# Substitutions in an antibody against a lipoyl-binding domain-containing protein

The target is a bacterial lipoyl-binding domain-containing protein: MAAPSDRRYTRTHVWARRGDNGDVQVGLTHVPGTYLGEAVYVELPPLDAEVAIGEPVGLIESSSAVCEVVAPVSGIIVEINPAAEHSPETITADPYGEGWLLMVRPAAPAELDSLLTCEEYERLAG

The starting antibody Fv, numbered sequentially along each chain, is: VH: QVQLVQSGAEVKKPGSSVKVSCKSSGGYIKFAAISWVRQAPGQGLDWMGGIIPALDRTAYAQKFQGRVTISADIFSNTAYMELNSLTSEDTAVYFCARLPAPGSFYTNIVWGQGTTVTVSS VL: QSALTQPPAVSGTPGQRVTISCSGSDSNIGSNDVNWYQQFPGTAPKLLIYSNNERPSVVPDRFSGSKSGTSASLAISGLQSEDEAEYYCAAVDFILNAWVFGGGTQLTVL

The two are predicted to dock like this:
Amino acid sequence: MAAPSDRRYTRTHVWARRGDNGDVQVGLTHVPGTYLGEAVYVELPPLDAEVAIGEPVGLIESSSAVCEVVAPVSGIIVEINPAAEHSPETITADPYGEGWLLMVRPAAPAELDSLLTCEEYERLAG
Amino acid sequence: QVQLVQSGAEVKKPGSSVKVSCKSSGGYIKFAAISWVRQAPGQGLDWMGGIIPALDRTAYAQKFQGRVTISADIFSNTAYMELNSLTSEDTAVYFCARLPAPGSFYTNIVWGQGTTVTVSS
Amino acid sequence: QSALTQPPAVSGTPGQRVTISCSGSDSNIGSNDVNWYQQFPGTAPKLLIYSNNERPSVVPDRFSGSKSGTSASLAISGLQSEDEAEYYCAAVDFILNAWVFGGGTQLTVL
Repeated sequence: MAAPSDRRYTRTHVWARRGDNGDVQVGLTHVPGTYLGEAVYVELPPLDAEVAIGEPVGLIESSSAVCEVVAPVSGIIVEINPAAEHSPETITADPYGEGWLLMVRPAAPAELDSLLTCEEYERLAG
Repeated sequence: QVQLVQSGAEVKKPGSSVKVSCKSSGGYIKFAAISWVRQAPGQGLDWMGGIIPALDRTAYAQKFQGRVTISADIFSNTAYMELNSLTSEDTAVYFCARLPAPGSFYTNIVWGQGTTVTVSS
Repeated sequence: QSALTQPPAVSGTPGQRVTISCSGSDSNIGSNDVNWYQQFPGTAPKLLIYSNNERPSVVPDRFSGSKSGTSASLAISGLQSEDEAEYYCAAVDFILNAWVFGGGTQLTVL
């Protein structure tokens, strides 16, 4: 599964995509799923939580492993994907689509431009 | 910037207990893995145990099993380590640290400043 | 006894390259990433290398790490007097379900 070119990436296997209103959509890449398998539990921050780039802000658990969600940008949580709570398997089954996790209103919009391109991420992820 | 700020130095008698606190300034300990590591004078680093507060999951090194209790208060953003039945061999600097859980990819490793515990009569 | 074995001491002269070895097993270094920490007397450890060979941005590029099989190595090129410190390798051990540290290596700059 190739990393989409419409978004930016972190070394912690998180993607970030700017939406039309400037809020940043956040999810996992396909890499965590290769060792988690099927996600069975997720813990995410509440709405209005302040998050900082590089900080763990969520956890995803499978029967065999745990993966942190590390914030790709700083800001305020403005939306949580309701499907993640009800159907956590979508996080690993459709990580670039319906498996998205959070929407962040960015405090420092330039942070997104400092993240990896899909090409840079694919070299890292091998 | 995330910092881990630990409680101050303690002098304890053999047989007593000590409880060291580790407050996170910035970030959420709820989603982090918090470890406790001690260092006796002139010795190396010795992992005691850790907690993942979001999962209410603790792990302890066999050496400390039964004597150490690690806990967290998510509301105060503070982790705790309590060591019971102290002997002079427990004299050490005790560090808290955010160390990744197994399988983790995040790299924001932060160490507290350390808490000196001296056990003497 | 440390699960990871390091030489207790190494030395070098300014400008030279030194290496510090770290030997483990399949359950730790063989399966998991290696970190290296630098510690000066009276201070907390400081992250030097993570994920086997990655550096935080504040760490000079003369520090490098590598891993092969169940062994890891820290290399310091262009040795400077301020590099005199204790160095620890660390990894998760999946049998112990714990972080394990090497016994530490004291680097002396002559």

Every structure and binding effect described here is a computer prediction, with nothing measured in the lab.

## Trial 1: heavy-chain F31->D

Problem: What does F31->D do in CDR-H1?

Solution: The variant is much less likely to bind, by the model, and has no reliable pose. Heavy-chain F31 rests on target E43, L44, P45, P56, V57 and G58. Aspartate probably leaves this largely nonpolar patch uncovered while bringing a negative charge near target E43. The starting design remains the parent sequence.

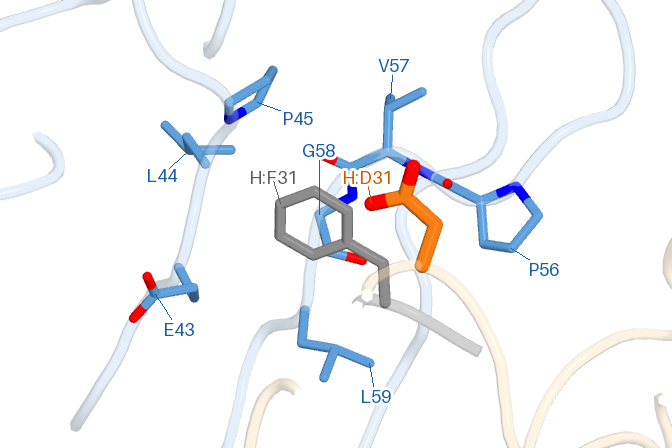
Heavy-chain F31->D is overlaid on the parent pose near target E43, P45 and P56, with the old side chain gray, the new one orange and the target blue. In every panel, a dashed line is a polar contact in that particular model; some don't hold up in repeat predictions, and the text doesn't count them.

## Trial 2: heavy-chain A32->V / light-chain E54->D

Problem: What follows from A32->V in CDR-H1 with E54->D in CDR-L2?

Solution: Predicted binding is improved. Heavy-chain A32 has no lasting contact, but valine reaches target P56, which heavy-chain R98 stops touching. Light-chain D54, shorter than glutamate, loses the salt bridge to target R11. The new nonpolar contact may outweigh that loss, though neither substitution is tested alone. Both join the parent sequence.

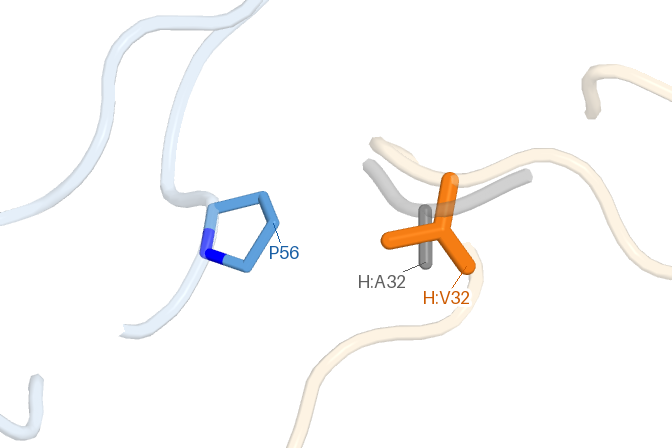
Heavy-chain A32->V is shown beside target P56.

## Trial 3: heavy-chain L55->G / F105->Y

Problem: How does L55->G in CDR-H2 fare with F105->Y in CDR-H3?

Solution: Predicted binding is weaker. Heavy-chain L55 lies against target Y41, L59 and E61, while heavy-chain F105 touches target T12, H13, Y35 and C67 and makes a backbone hydrogen bond to target E68. Neither replacement holds a steady contact, and the antibody shifts. Glycine has no side chain to pack with, but the added hydroxyl of tyrosine could also contribute. The parent sequence stays.

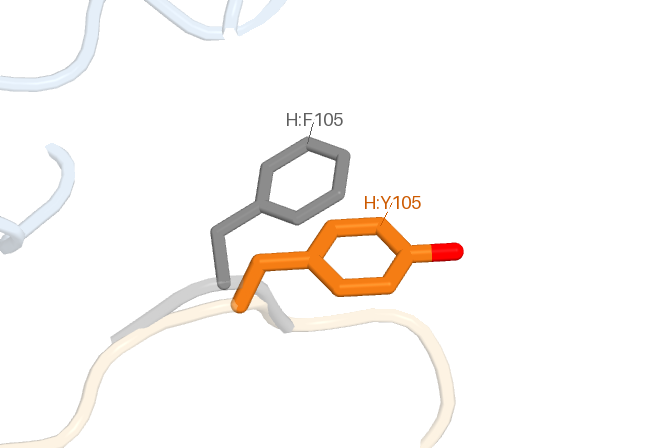
Heavy-chain F105->Y is shown with the parent overlaid on the new pose and no target residue near enough to draw.

## Trial 4: heavy-chain Y28->T / F105->L

Problem: What happens with Y28->T in CDR-H1 and F105->L in CDR-H3?

Solution: Predicted binding is much weaker. Heavy-chain Y28 leans on target E50 and hydrogen-bonds to its backbone, whereas threonine only grazes target P56. Heavy-chain L105 keeps target T12 and H13 but lets go of Y35, C67 and E68. Both loops give up an aromatic ring and some contact, so either could be responsible. Neither substitution is kept.

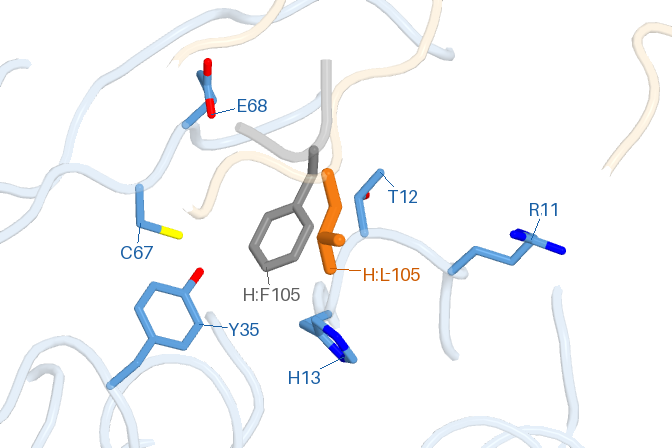
Heavy-chain F105->L is shown with target T12, H13, Y35, C67 and E68.

## Trial 5: heavy-chain F31->I / S104->K

Problem: What comes of F31->I in CDR-H1 and S104->K in CDR-H3?

Solution: The model rates this variant less likely to bind. Heavy-chain I31 covers much of the old patch, trading target L44 and P45 for L59. Heavy-chain K104 gives up the serine's hydrogen bond to target E68 for packing on target Y35 and a backbone bond with target V66. Its charge finds no salt bridge, and its neighbor F105 loses target T12 and Y35, so crowding in CDR-H3 may play a part. The parent sequence is retained.

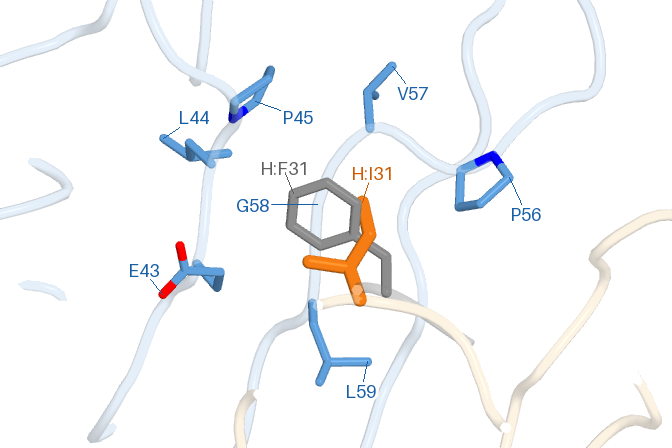
Heavy-chain F31->I is shown among target L44, P45, P56, V57 and L59.

## Trial 6: heavy-chain L55->Y / Y106->D

Problem: What is the effect of L55->Y in CDR-H2 with Y106->D in CDR-H3?

Solution: Predicted binding is stronger, and the pose moves. Heavy-chain Y55 keeps only target L59 among the leucine's partners. Heavy-chain D106 touches target E55 as well as P56, which the tyrosine already reached. In CDR-H1, the G26 backbone now bonds to target E50, and Y28 settles onto target P45 and P46.

An acid beside a glutamate is no obvious gain, so the benefit may lie in this reseating, although the shift in trial 3 makes those same CDR-H1 contacts without a predicted gain. Both substitutions are carried into the parent sequence.

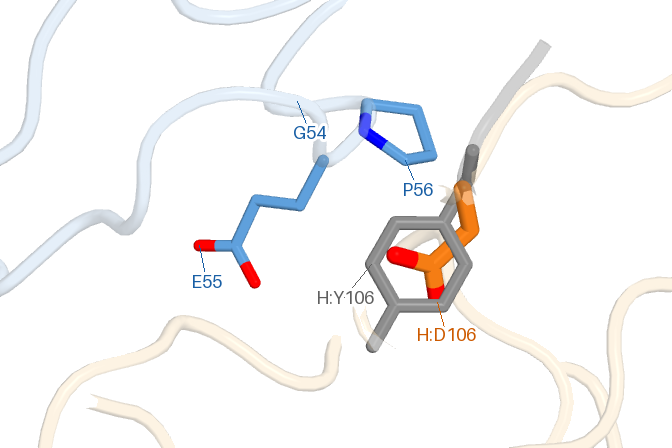
Heavy-chain Y106->D is shown near target G54, E55 and P56, with the parent overlaid on the new pose.

## Trial 7: heavy-chain G26->Y / Y28->P

Problem: How does CDR-H1 respond to G26->Y and Y28->P?

Solution: Predicted binding is sharply reduced, and the model finds no dependable pose. In the parent sequence, heavy-chain G26 bonds to target E50. Heavy-chain Y28 covers target P45, P46 and A49, and its backbone bonds to target E50 and E55. Proline lacks both the aromatic ring and a backbone NH, which plausibly breaks this arrangement, though tyrosine could also restrict the loop. The pair is dropped.

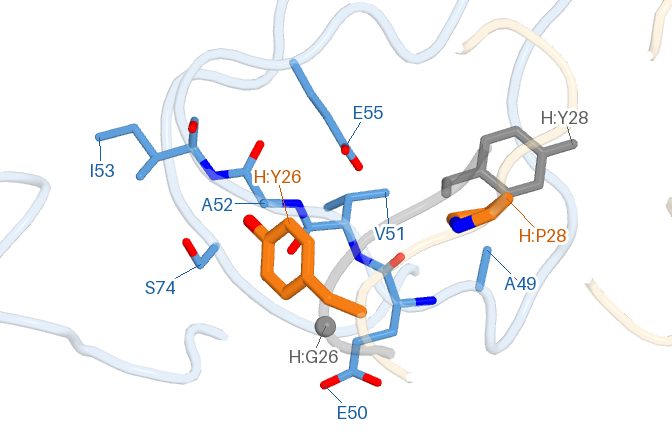
Heavy-chain G26->Y / Y28->P is overlaid on the parent pose near target A49, E50 and E55.

## Trial 8: heavy-chain F31->W / D106->Y

Problem: What do F31->W in CDR-H1 and D106->Y in CDR-H3 do together?

Solution: The variant is far less likely to bind, by the model. Heavy-chain W31 keeps the phenylalanine's partners and adds a hydrogen bond to the target V57 backbone. Heavy-chain Y106, however, only skims target G54, E55 and P56. Hydrogen bonds from heavy-chain Y28 to target E55 and from heavy-chain S104 to target E68 disappear. The extra bulk at either site may unseat the loops, and the parent sequence stands.

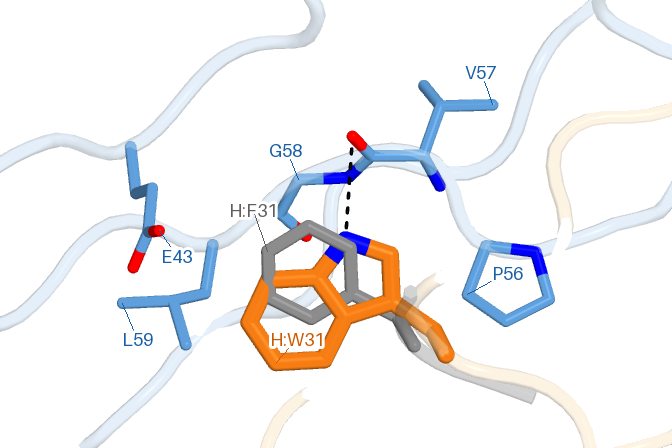
Heavy-chain F31->W is shown against target E43, P56, V57, G58 and L59.

## Trial 9: heavy-chain G26->N / G27->R

Problem: What results from G26->N and G27->R in CDR-H1?

Solution: Predicted binding falls steeply. Heavy-chain N26 swaps the bond to target E50 for one to target E55. Heavy-chain R27 lies against target E50, which glycine only brushes, but forms no salt bridge. Next door, Y28 loses its backbone bonds to both glutamates. Glycine permits unusual backbone angles, so replacing both may distort the loop. Neither substitution goes forward.

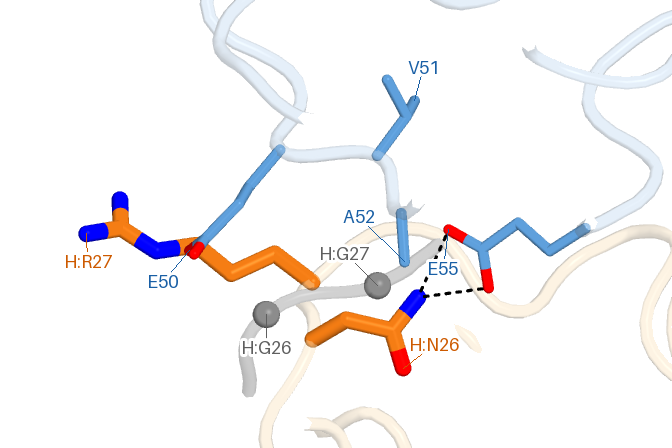
Heavy-chain G26->N / G27->R is shown beside target E50, V51, A52 and E55.

## Trial 10: heavy-chain G26->V / D106->H

Problem: How do G26->V in CDR-H1 and D106->H in CDR-H3 fare?

Solution: Predicted binding is greatly reduced. Heavy-chain V26 touches target E50 without the glycine's hydrogen bond, and heavy-chain H106 makes only glancing contact around target E55 and P56. Heavy-chain G27 and N108 gain hydrogen bonds, but backbone bonds from heavy-chain Y28 to target E55 and from heavy-chain T107 to target G54 are lost. As in trial 8, a ring at heavy-chain 106 may fit this pose poorly, though again it is not tested alone. The parent sequence stays.

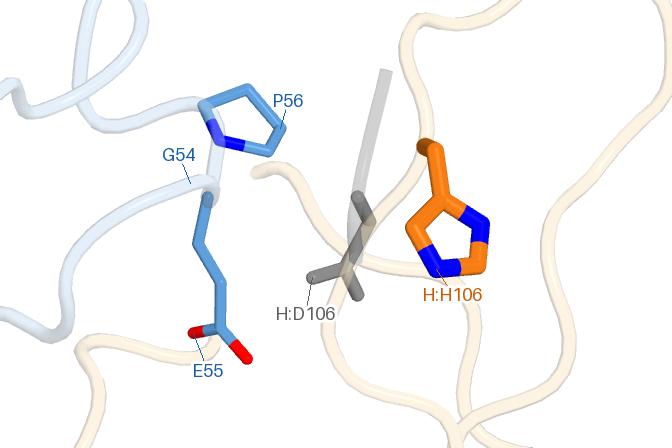
Heavy-chain D106->H is shown near target G54, E55 and P56.

## Trial 11: heavy-chain Y28->H / F31->L

Problem: What do Y28->H and F31->L change in CDR-H1?

Solution: Predicted binding is weaker. Heavy-chain H28 preserves the backbone bonds but no longer reaches target P45, and heavy-chain L31 exchanges target L59 for L44. New hydrogen bonds from heavy-chain K30 to target L44 and from heavy-chain Y55 to target E61 apparently do not compensate. The smaller side chains may cover the nonpolar surface less well. Both are set aside.

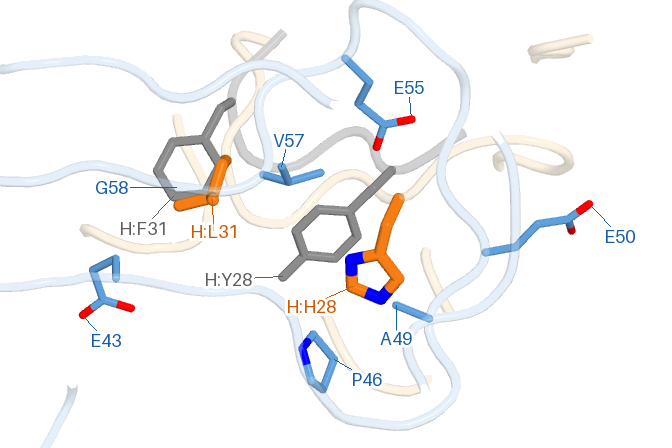
Heavy-chain Y28->H / F31->L is shown with target E43, P46, A49, E50 and V57.

## Trial 12: heavy-chain Y55->D / R98->S

Problem: What follows from Y55->D in CDR-H2 and R98->S in CDR-H3?

Solution: By the model, binding becomes much less likely, with no trustworthy pose. Heavy-chain Y55 rests on target L59, and heavy-chain R98 forms a salt bridge with target E55. Aspartate is a poor partner for leucine, and serine cannot pair charges. Together they also make the antibody more negative against an acidic surface, a likely penalty. The parent sequence is kept.

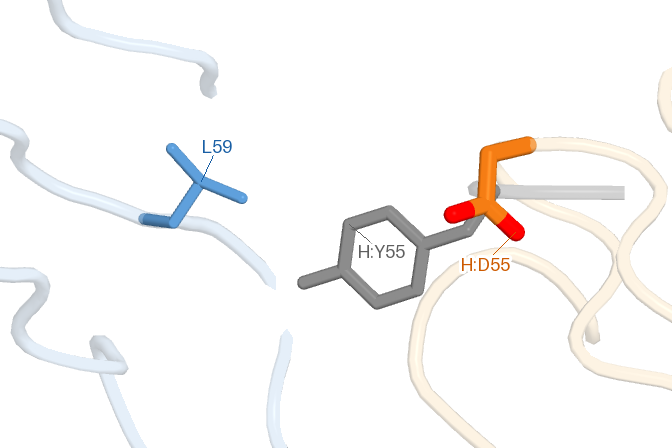
Heavy-chain Y55->D is overlaid on the parent pose beside target L59.

## Trial 13: heavy-chain R98->D / F105->M

Problem: How does CDR-H3 respond to R98->D and F105->M?

Solution: Predicted binding is reduced. Heavy-chain D98 replaces the salt bridge with a like charge near target E55. Heavy-chain M105 keeps target T12 and the backbone bond to target E68, but loses target V70. The bond from heavy-chain G26 to target E50 also goes. Charge repulsion is a plausible cause, though the pair cannot be separated. Neither is adopted.

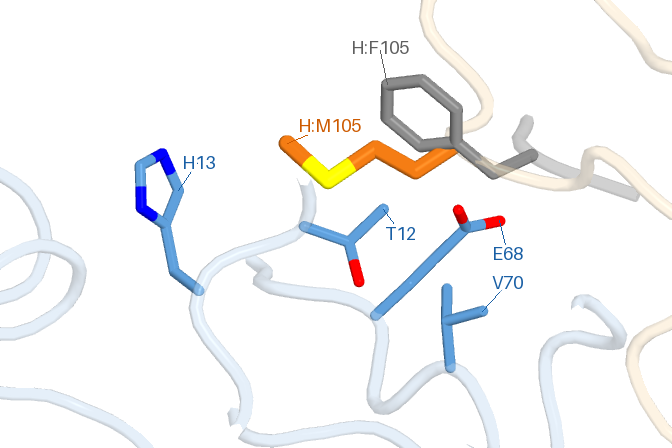
Heavy-chain F105->M is shown with target T12, H13, E68 and V70.

## Trial 14: heavy-chain G26->Y

Problem: What does G26->Y do alone in CDR-H1?

Solution: Predicted binding is essentially unchanged. Tyrosine gives up the backbone bond to target E50, but lies along target E50, V51, A52 and S74 and hydrogen-bonds to the backbones of target V51 and G75. These changes seem to cancel. Since this substitution is tolerated, heavy-chain Y28->P is the likelier cause of the loss in trial 7. The parent sequence keeps its glycine.

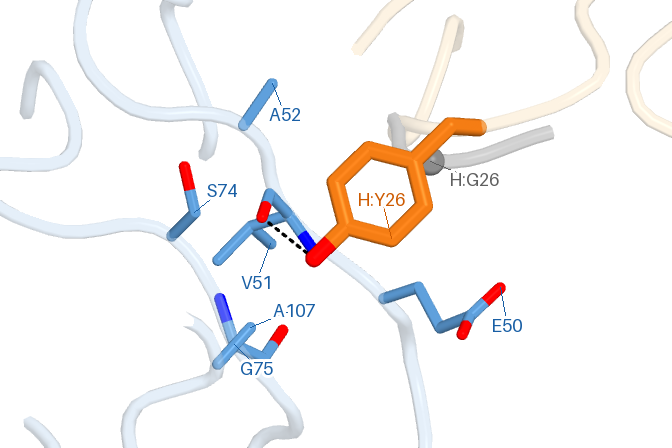
Heavy-chain G26->Y is shown among target E50, V51, A52, S74 and G75.

## Trial 15: heavy-chain F105->L

Problem: What does F105->L do alone in CDR-H3?

Solution: The variant is more likely to bind, by the model. Heavy-chain L105 keeps target V70 but releases target T12 and E68, while heavy-chain T107 gains a hydrogen bond to the target G54 backbone. Heavy-chain F31 loses target E43, and heavy-chain S104 loses target E68. The contacts alone do not explain the gain, though leucine may let the loop settle differently.

The result hints that heavy-chain Y28->T drives the loss in trial 4, but that trial has a different parent sequence and pose. F105->L is kept.

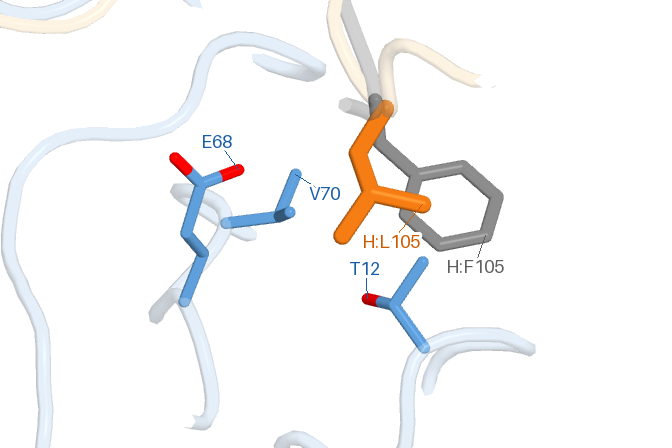
Heavy-chain F105->L is shown near target T12, E68 and V70.

## The final design

The best design combines heavy-chain A32->V / L55->Y / F105->L / Y106->D with light-chain E54->D. Its predicted binding is much stronger than that of the starting antibody, and the model is confident in its interface.

Its sequence is: VH: QVQLVQSGAEVKKPGSSVKVSCKSSGGYIKFVAISWVRQAPGQGLDWMGGIIPAYDRTAYAQKFQGRVTISADIFSNTAYMELNSLTSEDTAVYFCARLPAPGSLDTNIVWGQGTTVTVSS VL: QSALTQPPAVSGTPGQRVTISCSGSDSNIGSNDVNWYQQFPGTAPKLLIYSNNDRPSVVPDRFSGSKSGTSASLAISGLQSEDEAEYYCAAVDFILNAWVFGGGTQLTVL

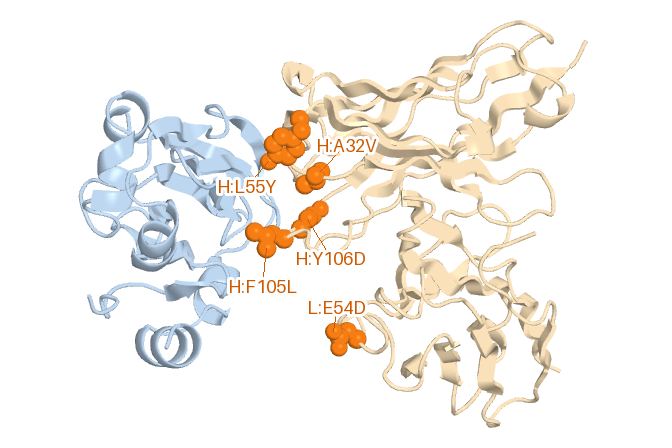
The final complex has the target in pale blue, the antibody in pale orange and the substituted side chains as orange spheres.

## What this target wants from a binder

The predictions favor heavy-chain loops that cover nonpolar patches on an acidic surface. In CDR-H1, they favor tyrosine at 28 over target P45, P46, A49 and V57, with its backbone bonded to target E50 and E55. Phenylalanine at heavy-chain 31 covers target P56 through L59, and valine at heavy-chain 32 adds to the packing on target P56.

Positive side chains suit the target's glutamates, with heavy-chain K30 pairing with target E43 and heavy-chain R98 with target E55. In the final pose, CDR-H3 does best with leucine at 105 against target V70 and a compact aspartate at 106 against target P56, while heavy-chain T107 and N108 bond to the backbone of target G54 and I53. Heavy-chain Y55 offers a hydrogen bond to target E68.

The predictions disfavor aspartate at heavy-chain 31 most directly. Paired substitutions also argue against proline or threonine at heavy-chain 28, replacing both glycines at 26 and 27, losing the positive charge at 98, glycine or aspartate at 55, and a ring at 106 in this pose. Extra contacts are no guarantee of a predicted gain, especially when they come at the cost of existing backbone hydrogen bonds.